Biochemist: The target is an Sm domain-containing protein from Saccharomycetaceae: MMENAVCLKLNDFIGCTLYVSLEKERSLQGTLVAIDAQCNLLLDHVYERTIIPTTTGNKKNDRSLGLVSVPKSSIKSIELKKARLNELTRLKQELLNDIV

The starting design is an antibody Fv, numbered sequentially along each chain: VH: QVQLVESGGGVVRPGRSLRLSCAASGFTFSDSAMNWVRQAPGKGLEWVAYIDNNGKSKYYRDSVKGRFTISRDDSKNTLYLQMNSLRTEDTAVYYCARAKLHVSFGGSPSEIIDVWGLGTTVTVSS VL: DIVMTQSPLSLSVTPGEPASISCRSSQSVVNSNGLTYLDWYLQKPGHSPQLLIYLASNRASGVPDRFSGSGSGTEYTLKISRVEAEDVGVYYCMQTLESPPTFGQGTKLEIK

Co-folded model of the target and the binder:
């Protein structure tokens, strides 16, 4: 549940770290730089994790990437830390109050 | 692996108090909003209380307002539910539950309860 | 409070056959932001609940693709395309549009 003072959308998270789940047990953590008209994401400072099933459990395979373009069709889910949402909500409310 | 383990349940008489604890591990506790959800014997699920990640927003179902207090101690990775003035209708298994913050295409972010604890049983009987 | 009403309250399904569970809300659970605040949970016997579907139609991590959610406004459906023995349990819908969040009364799925 969220307080309804300010409505935030995906574009409002440009500059924030996102946690993007992909198919095949892959996930990315990176800074959202841009979103195109088809909602493909451009992430920078990307950290990628792949989970590889083995007979003794899941193995993590991690690597650092630079700038990554993520097609919308490959995205299973997008997550954000609540502290970032709280900060952005406060900042957007301040901007709206200043405009008035 | 993400894990939530509740404790502090027991058998008490009406009017008494209990404090439930929920130990969190496998994730950054201070990043998540948390909930308590209960289930009376043989009954469905009932939301009880919510606390945001910074502890500033708290919400309660009407039937527990003024009697229950949700709190968190991020240094101990622990969620609490202080239950005062217990009634027989508070008898239930109590689950703590984590919310993750999902970002939708075309919509606002949403908190989704994605992980539940094991539950702790509270029995209030005379 | 938004009342969530599930039907049926119980169903018995032969393995390999489809199952369908309905959830009706007393008012729309679609927000002006375009999101549908309707989640589905499964509680297997002797276990705590687990998330299946969130925001009406999104499958949670690790949930098989035989589970799907659909619906709009006040009417929502969880479908299992081919029921397996591990799907036994009680299914709950939940709305989170308005405080307090509220659950349906549950639907018990059994194997014939």
């Amino acid at each position: 549940m969220m307080e309804n003072a300010v409505c935030l959308k995906l574009n409002d998270f440009i500059g924030c770290t996102l946690y993007v789940s992909l198919e095949k047990e892959r996930s990315l953590q990176g800074t959202l730089v841009a979103i195109d008209a088809q909602c493909n994401l451009l992430l920078d400072h990307v950290y990628e994790r792949t989970i590889i099933p083995t007979t003794t459990g899941n193995k993590k395979n991690d690597r650092s990437l630079g700038l990554v373009s993520v097609p919308k069709s490959s995205i299973k889910s997008i997550e954000l830390k609540k502290a970032r949402l709280n900060e952005l909500t406060r900042l957007k409310q301040e901007l709206l109050n200043d405009i008035v | 692996q993400v894990q939530l383990v509740e404790s502090g349940g027991g058998v008490v008489r009406p009017g008494r108090s209990l404090r439930l604890s929920c130990a969190a591990s496998g994730f950054t506790f201070s990043d998540s909003a948390m909930n308590w959800v209960r289930q009376a014997p043989g009954k469905g699920l009932e939301w009880v209380a919510y606390i945001d990640n910074n502890g500033k927003s708290k919400y309660y179902r009407d039937s527990v307002k003024g009697r229950f207090t949700i709190s968190r101690d991020d240094s101990k990775n622990t969620l609490y539910l202080q239950m005062n003035s217990l009634r027989t209708e508070d008898t239930a298994v109590y689950y703590c539950a984590r919310a993750k913050l999902h970002v939708s295409f075309g919509g606002s972010p949403s908190e989704i309860i994605d992980v539940w604890g094991l539950g702790t049983t509270v029995t209030v009987s005379s | 409070d938004i009342v969530m009403t599930q039907s049926p309250l119980s169903l018995s399904v032969t393995p390999g056959e489809p199952a369908s569970i309905s959830c009706r809300s007393s008012q729309s659970v679609v927000n002006s932001n375009g999101l549908t605040y309707l989640d589905w949970y499964l509680q297997k016997p002797g276990h705590s609940p687990q998330l299946l579907i969130y925001l009406a139609s999104n499958r949670a991590s690790g949930v098989p693709d035989r589970f799907s959610g659909s619906g709009s406004g006040t009417e929502y459906t969880l479908k299992i395309s081919r029921v397996e023995a591990e799907d036994v349990g009680v299914y709950y819908c939940m709305q989170t549009l308005e405080s307090p969040p509220t659950f349906g009364q549950g639907t018990k799925l059994e194997i014939k």

How does it sit?

Structural biologist: CDR-H3 pairs its backbone with target Ile78 and Leu80, the other VH loops reach target Lys81, Lys82 and Asn86, and CDR-L3 covers target Met1. Every structure and effect here comes from a computed assessment of the interface, not from measurement.

Biochemist: What does VH Ser108→Gly do?

Structural biologist: The serine grazes target Cys7 and Leu8. Predicted affinity falls, and no reliable pose emerges. Glycine may make CDR-H3 too flexible.

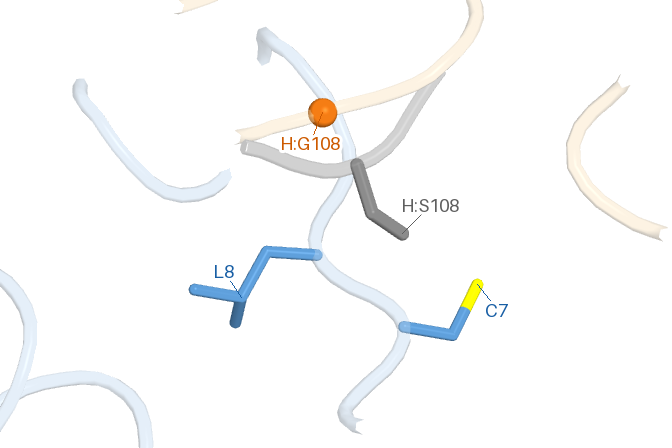
VH Ser108→Gly beside target Cys7 and Leu8, with the old side chain gray, the new residue orange and the target blue. Dashes in these pictures mark polar contacts in a single prediction; only those that persist from model to model count as bonds in the text.

Biochemist: And VH Asn53→Leu with VH Val103→Phe?

Structural biologist: The asparagine touches target Lys82 and hydrogen-bonds to Asn86; the valine lies against target Phe13, Ile78 and Glu79. The modelled interface deteriorates, leaving the placement uncertain. Leucine cannot make that side-chain hydrogen bond, and phenylalanine may be too bulky; either could be responsible.

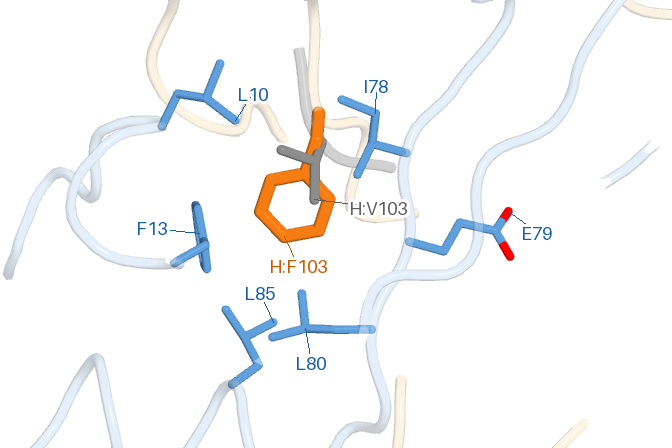
VH Val103→Phe among target Phe13, Ile78 and Glu79.

Biochemist: What about VH His102→Ser with VH Ser108→Trp?

Structural biologist: The histidine rests on target Ser77, while the serine skims target Cys7 and Leu8. Predicted affinity falls. There is no dependable structure to show whether losing one ring or adding the other matters more.

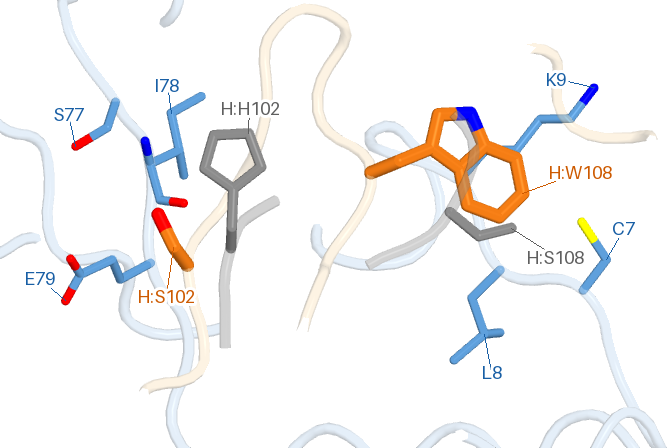
VH His102→Ser and VH Ser108→Trp, overlaid on the earlier pose near target Cys7, Leu8 and Ser77.

Biochemist: VH Gly107→Ala?

Structural biologist: The glycine lightly contacts target Leu8 and Lys9. With alanine, the modelled interface deteriorates and the pose is unresolved. Perhaps the loop needs backbone angles that glycine adopts more easily.

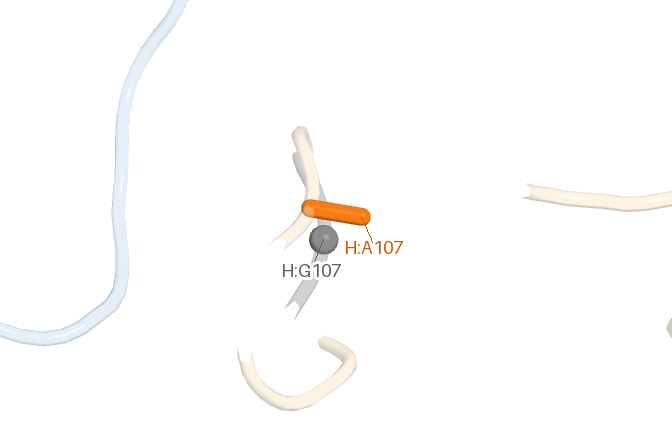
Close-up of VH Gly107→Ala.

Biochemist: How about VH Gly106→Ser with VL Ser99→Trp?

Structural biologist: The glycine has no consistent partner, and VL Ser99 touches target Met1. Predicted affinity rises sharply, so this design replaces the start as the template for further substitutions. VH Ser106 brushes target Leu8, Lys9 and Leu10, and VL Trp99 lies against target Met1. Meanwhile, VH Phe105 loses its packing with target Leu10, as does VH Pro109 with target Phe13. Tryptophan may bury the methionine better, or serine may steady the loop; their contributions cannot be separated.

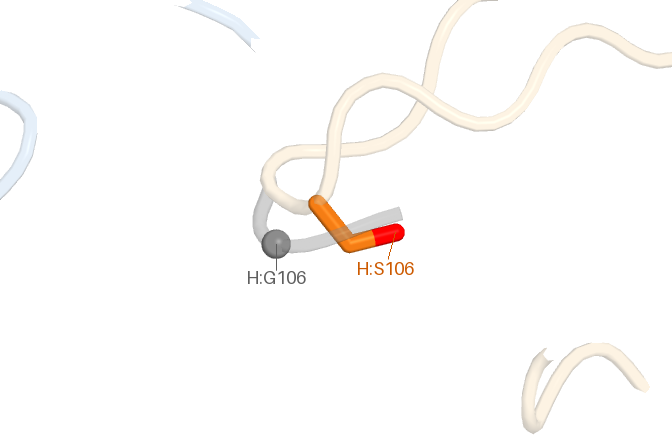
Close-up of VH Gly106→Ser.

Biochemist: On that template, VH Val103→Phe with VH Ser106→Tyr?

Structural biologist: The valine meets target Phe13 and pairs with the Ile78 backbone; the serine skims target Leu8 through Leu10. The modelled interface deteriorates severely, with no trustworthy pose. Crowding by either ring is plausible.

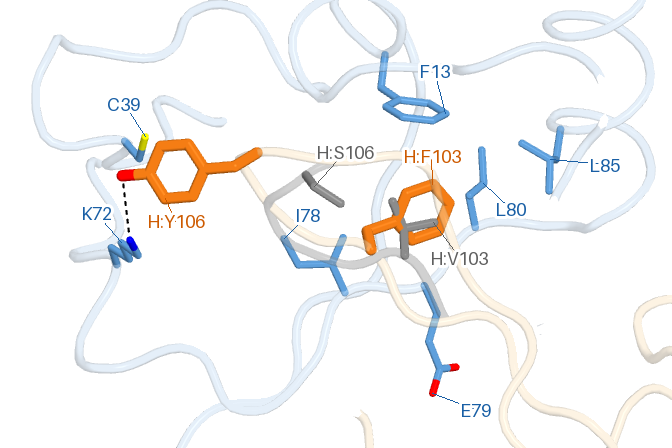
VH Val103→Phe and VH Ser106→Tyr with target Phe13, Lys72 and Ile78.

Biochemist: VH Phe105→Leu with VH Pro109→Ala?

Structural biologist: The phenylalanine nestles among target Cys39, Lys72, Ile75 and Ile78, and the proline touches target Met2 and Leu85. Predicted affinity falls steeply. Leucine retains only target Lys72 and alanine only target Leu85, although VH Glu111 gains packing against target Lys82. Both smaller side chains probably bury less hydrophobic surface.

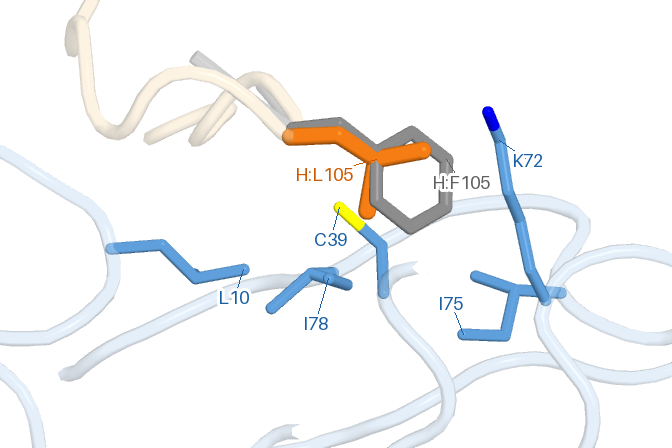
VH Phe105→Leu among target Cys39, Lys72, Ile75 and Ile78.

Biochemist: What happens with VH Asp31→Gln and VH Phe105→Gln?

Structural biologist: The aspartate forms a salt bridge with target Lys81; the phenylalanine occupies that largely hydrophobic pocket. Here predicted affinity falls a long way, and the binder cannot be placed reliably. Removing the charge and putting an amide in the pocket could both be costly.

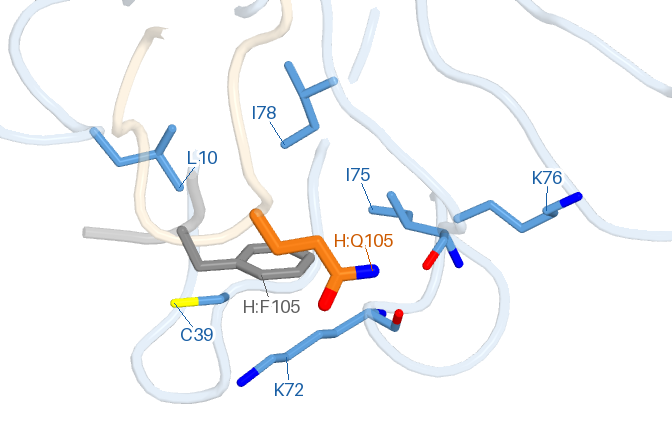
VH Phe105→Gln, overlaid on the earlier pose near target Cys39, Lys72, Ile75 and Ile78.

Biochemist: VH Ser104→Lys with VL Glu98→Tyr?

Structural biologist: The serine just reaches target Leu10, and the glutamate makes no lasting contact. The modelled interface deteriorates greatly, without a convincing pose. Those sparse contacts do not explain why.

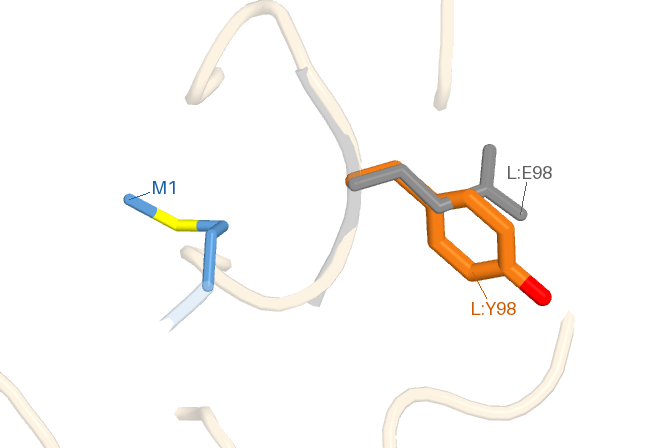
VL Glu98→Tyr, overlaid on the earlier pose near target Met1.

Biochemist: And VH Lys100→Glu?

Structural biologist: The lysine makes a salt bridge with target Glu79. Reversing the charge makes predicted affinity fall. The binder sits differently, and the new glutamate finds no stable partner, probably because target Glu79 repels it.

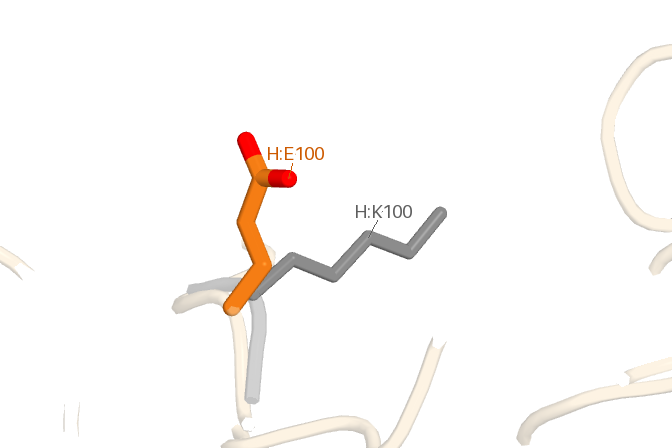
VH Lys100→Glu, with the template overlaid on the variant's pose.

Biochemist: What of VH Phe105→Pro?

Structural biologist: The ring contacts target Cys39, Lys72, Ile75 and Ile78. Without it, the modelled interface deteriorates drastically. The pose changes, and proline holds no consistent target contact. It probably cannot fill the pocket and may also bend the loop.

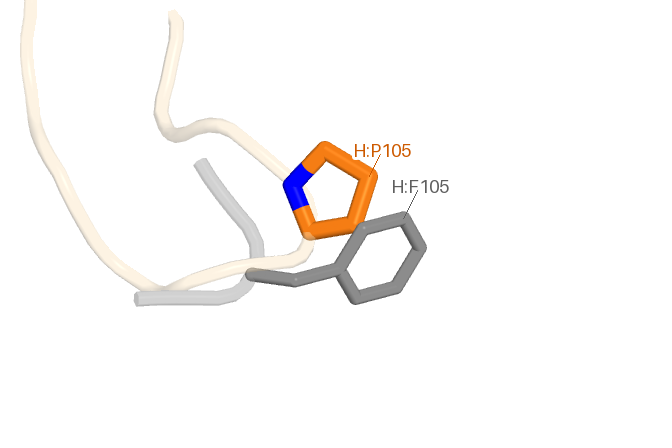
VH Phe105→Pro, with the template overlaid on the variant's pose.

Biochemist: VH Asp52→Leu with VH His102→Ile?

Structural biologist: The aspartate grazes target Lys82, and the histidine brushes target Ser77 and Ile78. Predicted affinity falls sharply, and the arrangement becomes uncertain. Losing a negative charge beside that lysine may hurt, though the isoleucine could too.

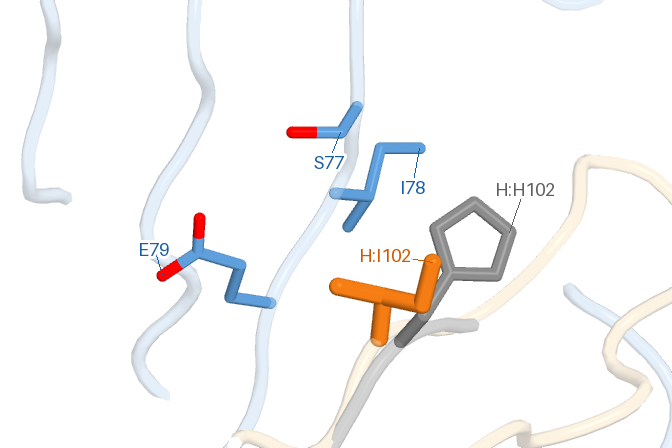
VH His102→Ile beside target Ser77, Ile78 and Glu79.

Biochemist: How does VH Phe105→Ile fare?

Structural biologist: Again, the ring spans the pocket between target Cys39, Lys72, Ile75 and Ile78. There is a large fall in predicted affinity. Isoleucine reaches only target Lys72, and VH Leu101 loses its backbone hydrogen bond to target Leu80. Hydrophobicity alone seems insufficient: the ring's length and flat shape may keep the whole loop seated.

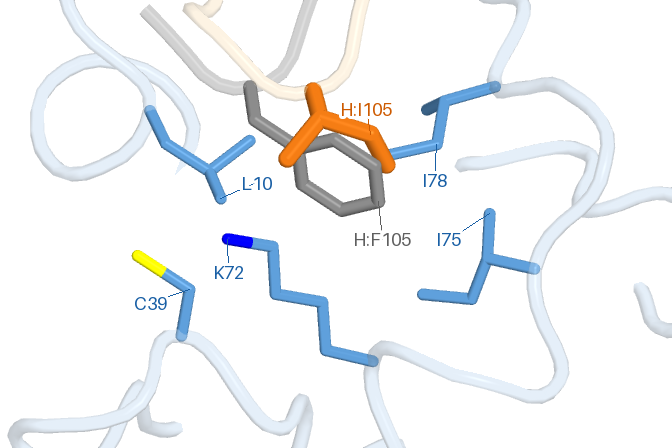
VH Phe105→Ile among target Cys39, Lys72, Ile75 and Ile78.

Biochemist: VH Phe105→Leu with VH Ser108→Gly?

Structural biologist: The phenylalanine fills the same pocket, and the serine skims target Leu8. The modelled interface deteriorates. Leucine keeps target Lys72 and Ile78, glycine still skims target Leu8, and VH Pro109 gains target Leu8 and Phe13. However, VH Asp31 loses its salt bridge to target Lys81, and VH Leu101 its backbone bond to target Leu80. An underfilled pocket is plausible, but this glycine is also unfavorable by itself in the starting design.

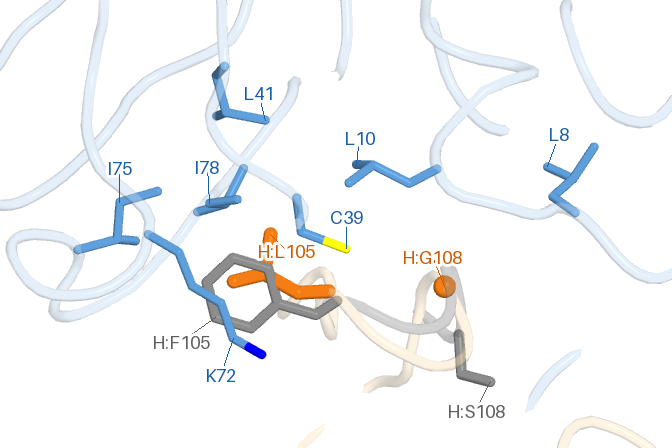
VH Phe105→Leu and VH Ser108→Gly with target Leu8, Cys39, Lys72 and Ile78.

Biochemist: And VH Asn54→Leu with VH Lys100→Phe?

Structural biologist: The asparagine lightly contacts target Asn86, while the lysine pairs with target Glu79. Predicted affinity falls heavily, and no clear pose results. Phenylalanine cannot supply the salt bridge, which probably contributes, although the leucine's share is unknown.

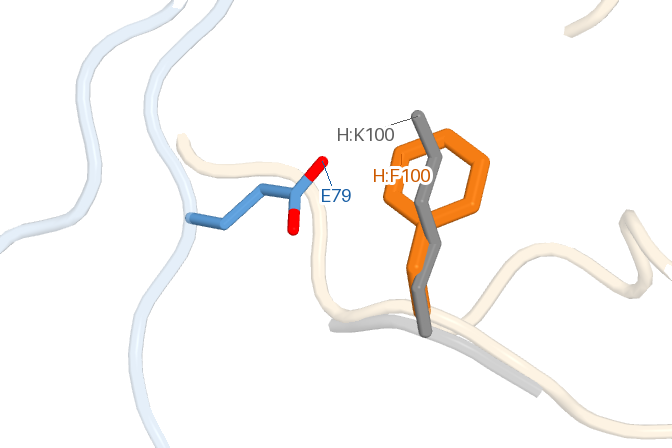
VH Lys100→Phe beside target Glu79.

Biochemist: VH Ala33→Ser with VH Leu101→Val?

Structural biologist: The alanine has no regular partner; the leucine lies against target Leu80, Lys82 and Leu85 and bonds to the Leu80 backbone. The modelled interface improves, making this design the template. Valine preserves those contacts, serine just reaches target Lys82, and VH Glu111 gains packing against that lysine. A branch near the backbone may help valine hold an extended conformation, or the hydroxyl may suit the lysine's surroundings; neither substitution is tested alone.

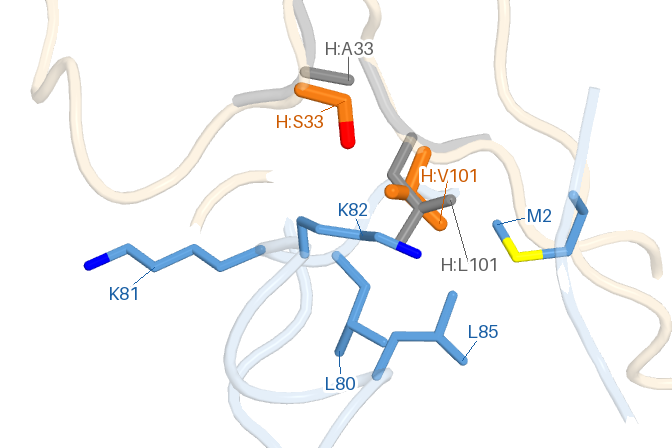
VH Ala33→Ser and VH Leu101→Val near target Leu80, Lys82 and Leu85.

Biochemist: What about VH Asn53→Ser?

Structural biologist: The asparagine touches target Lys82 and Ala83 and hydrogen-bonds to Asn86. Predicted affinity rises, and the substitution is kept. Serine maintains the contacts with target Lys82 and Asn86, while VH Asp52 gains a salt bridge to the former and a hydrogen bond to the latter. VH Asp31 trades its salt bridge with target Lys81 for a backbone bond to target Ala83. The shorter side chain probably lets both loops settle closer.

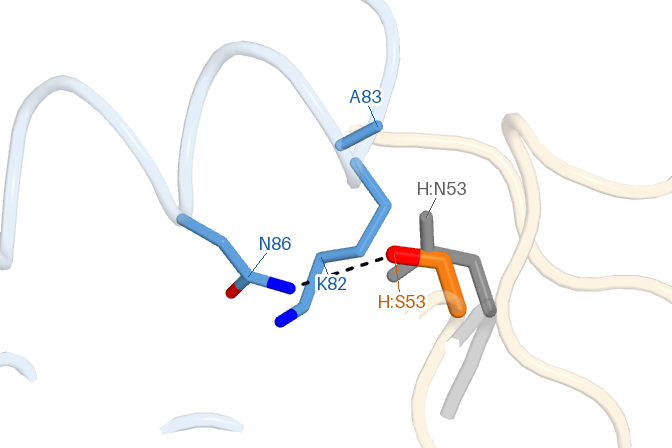
VH Asn53→Ser beside target Lys82, Ala83 and Asn86.

Biochemist: Which design ranks highest overall?

Structural biologist: The one combining VH Ala33→Ser, Asn53→Ser, Leu101→Val and Gly106→Ser with VL Ser99→Trp. Its predicted affinity is far above the start's, and its interface is confidently modelled: VH: QVQLVESGGGVVRPGRSLRLSCAASGFTFSDSSMNWVRQAPGKGLEWVAYIDSNGKSKYYRDSVKGRFTISRDDSKNTLYLQMNSLRTEDTAVYYCARAKVHVSFSGSPSEIIDVWGLGTTVTVSS VL: DIVMTQSPLSLSVTPGEPASISCRSSQSVVNSNGLTYLDWYLQKPGHSPQLLIYLASNRASGVPDRFSGSGSGTEYTLKISRVEAEDVGVYYCMQTLEWPPTFGQGTKLEIK

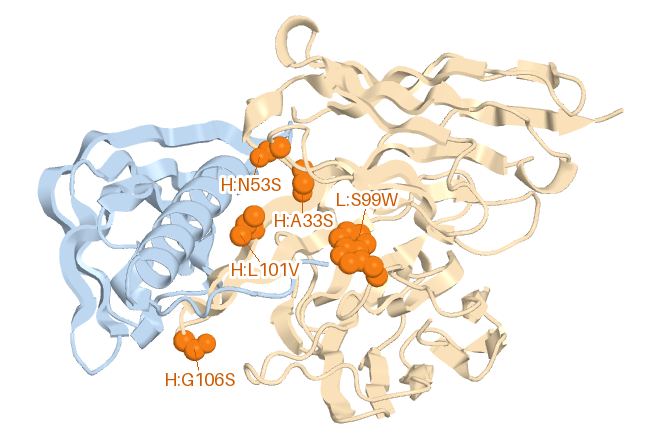
The final complex, with the target pale blue, the binder pale orange and side chains that differ from the start as orange spheres.

Biochemist: So what does this target want from a binder?

Structural biologist: The predictions favor a CDR-H3 paired with the backbone of target Ile78 and Leu80, with VH Phe105 filling the neighboring pocket and a positive VH Lys100 facing target Glu79. Compact nonpolar residues, VH Val101, Val103 and Pro109, cover the surface around target Phe13 and Leu85. Around target Lys82 and Asn86, the favored design has acidic VH Asp52 and Glu111 and small, polar VH Ser53. VL Trp99 over target Met1 is favored jointly with VH Ser106, as is VH Ser33 with VH Val101.

They argue against smaller, nonaromatic residues at VH 105, charge reversal at VH 100, alanine at VH 107 and glycine at VH 108. Bulky rings at VH 103, 106 and 108 also look unfavorable, though that evidence comes only from paired substitutions.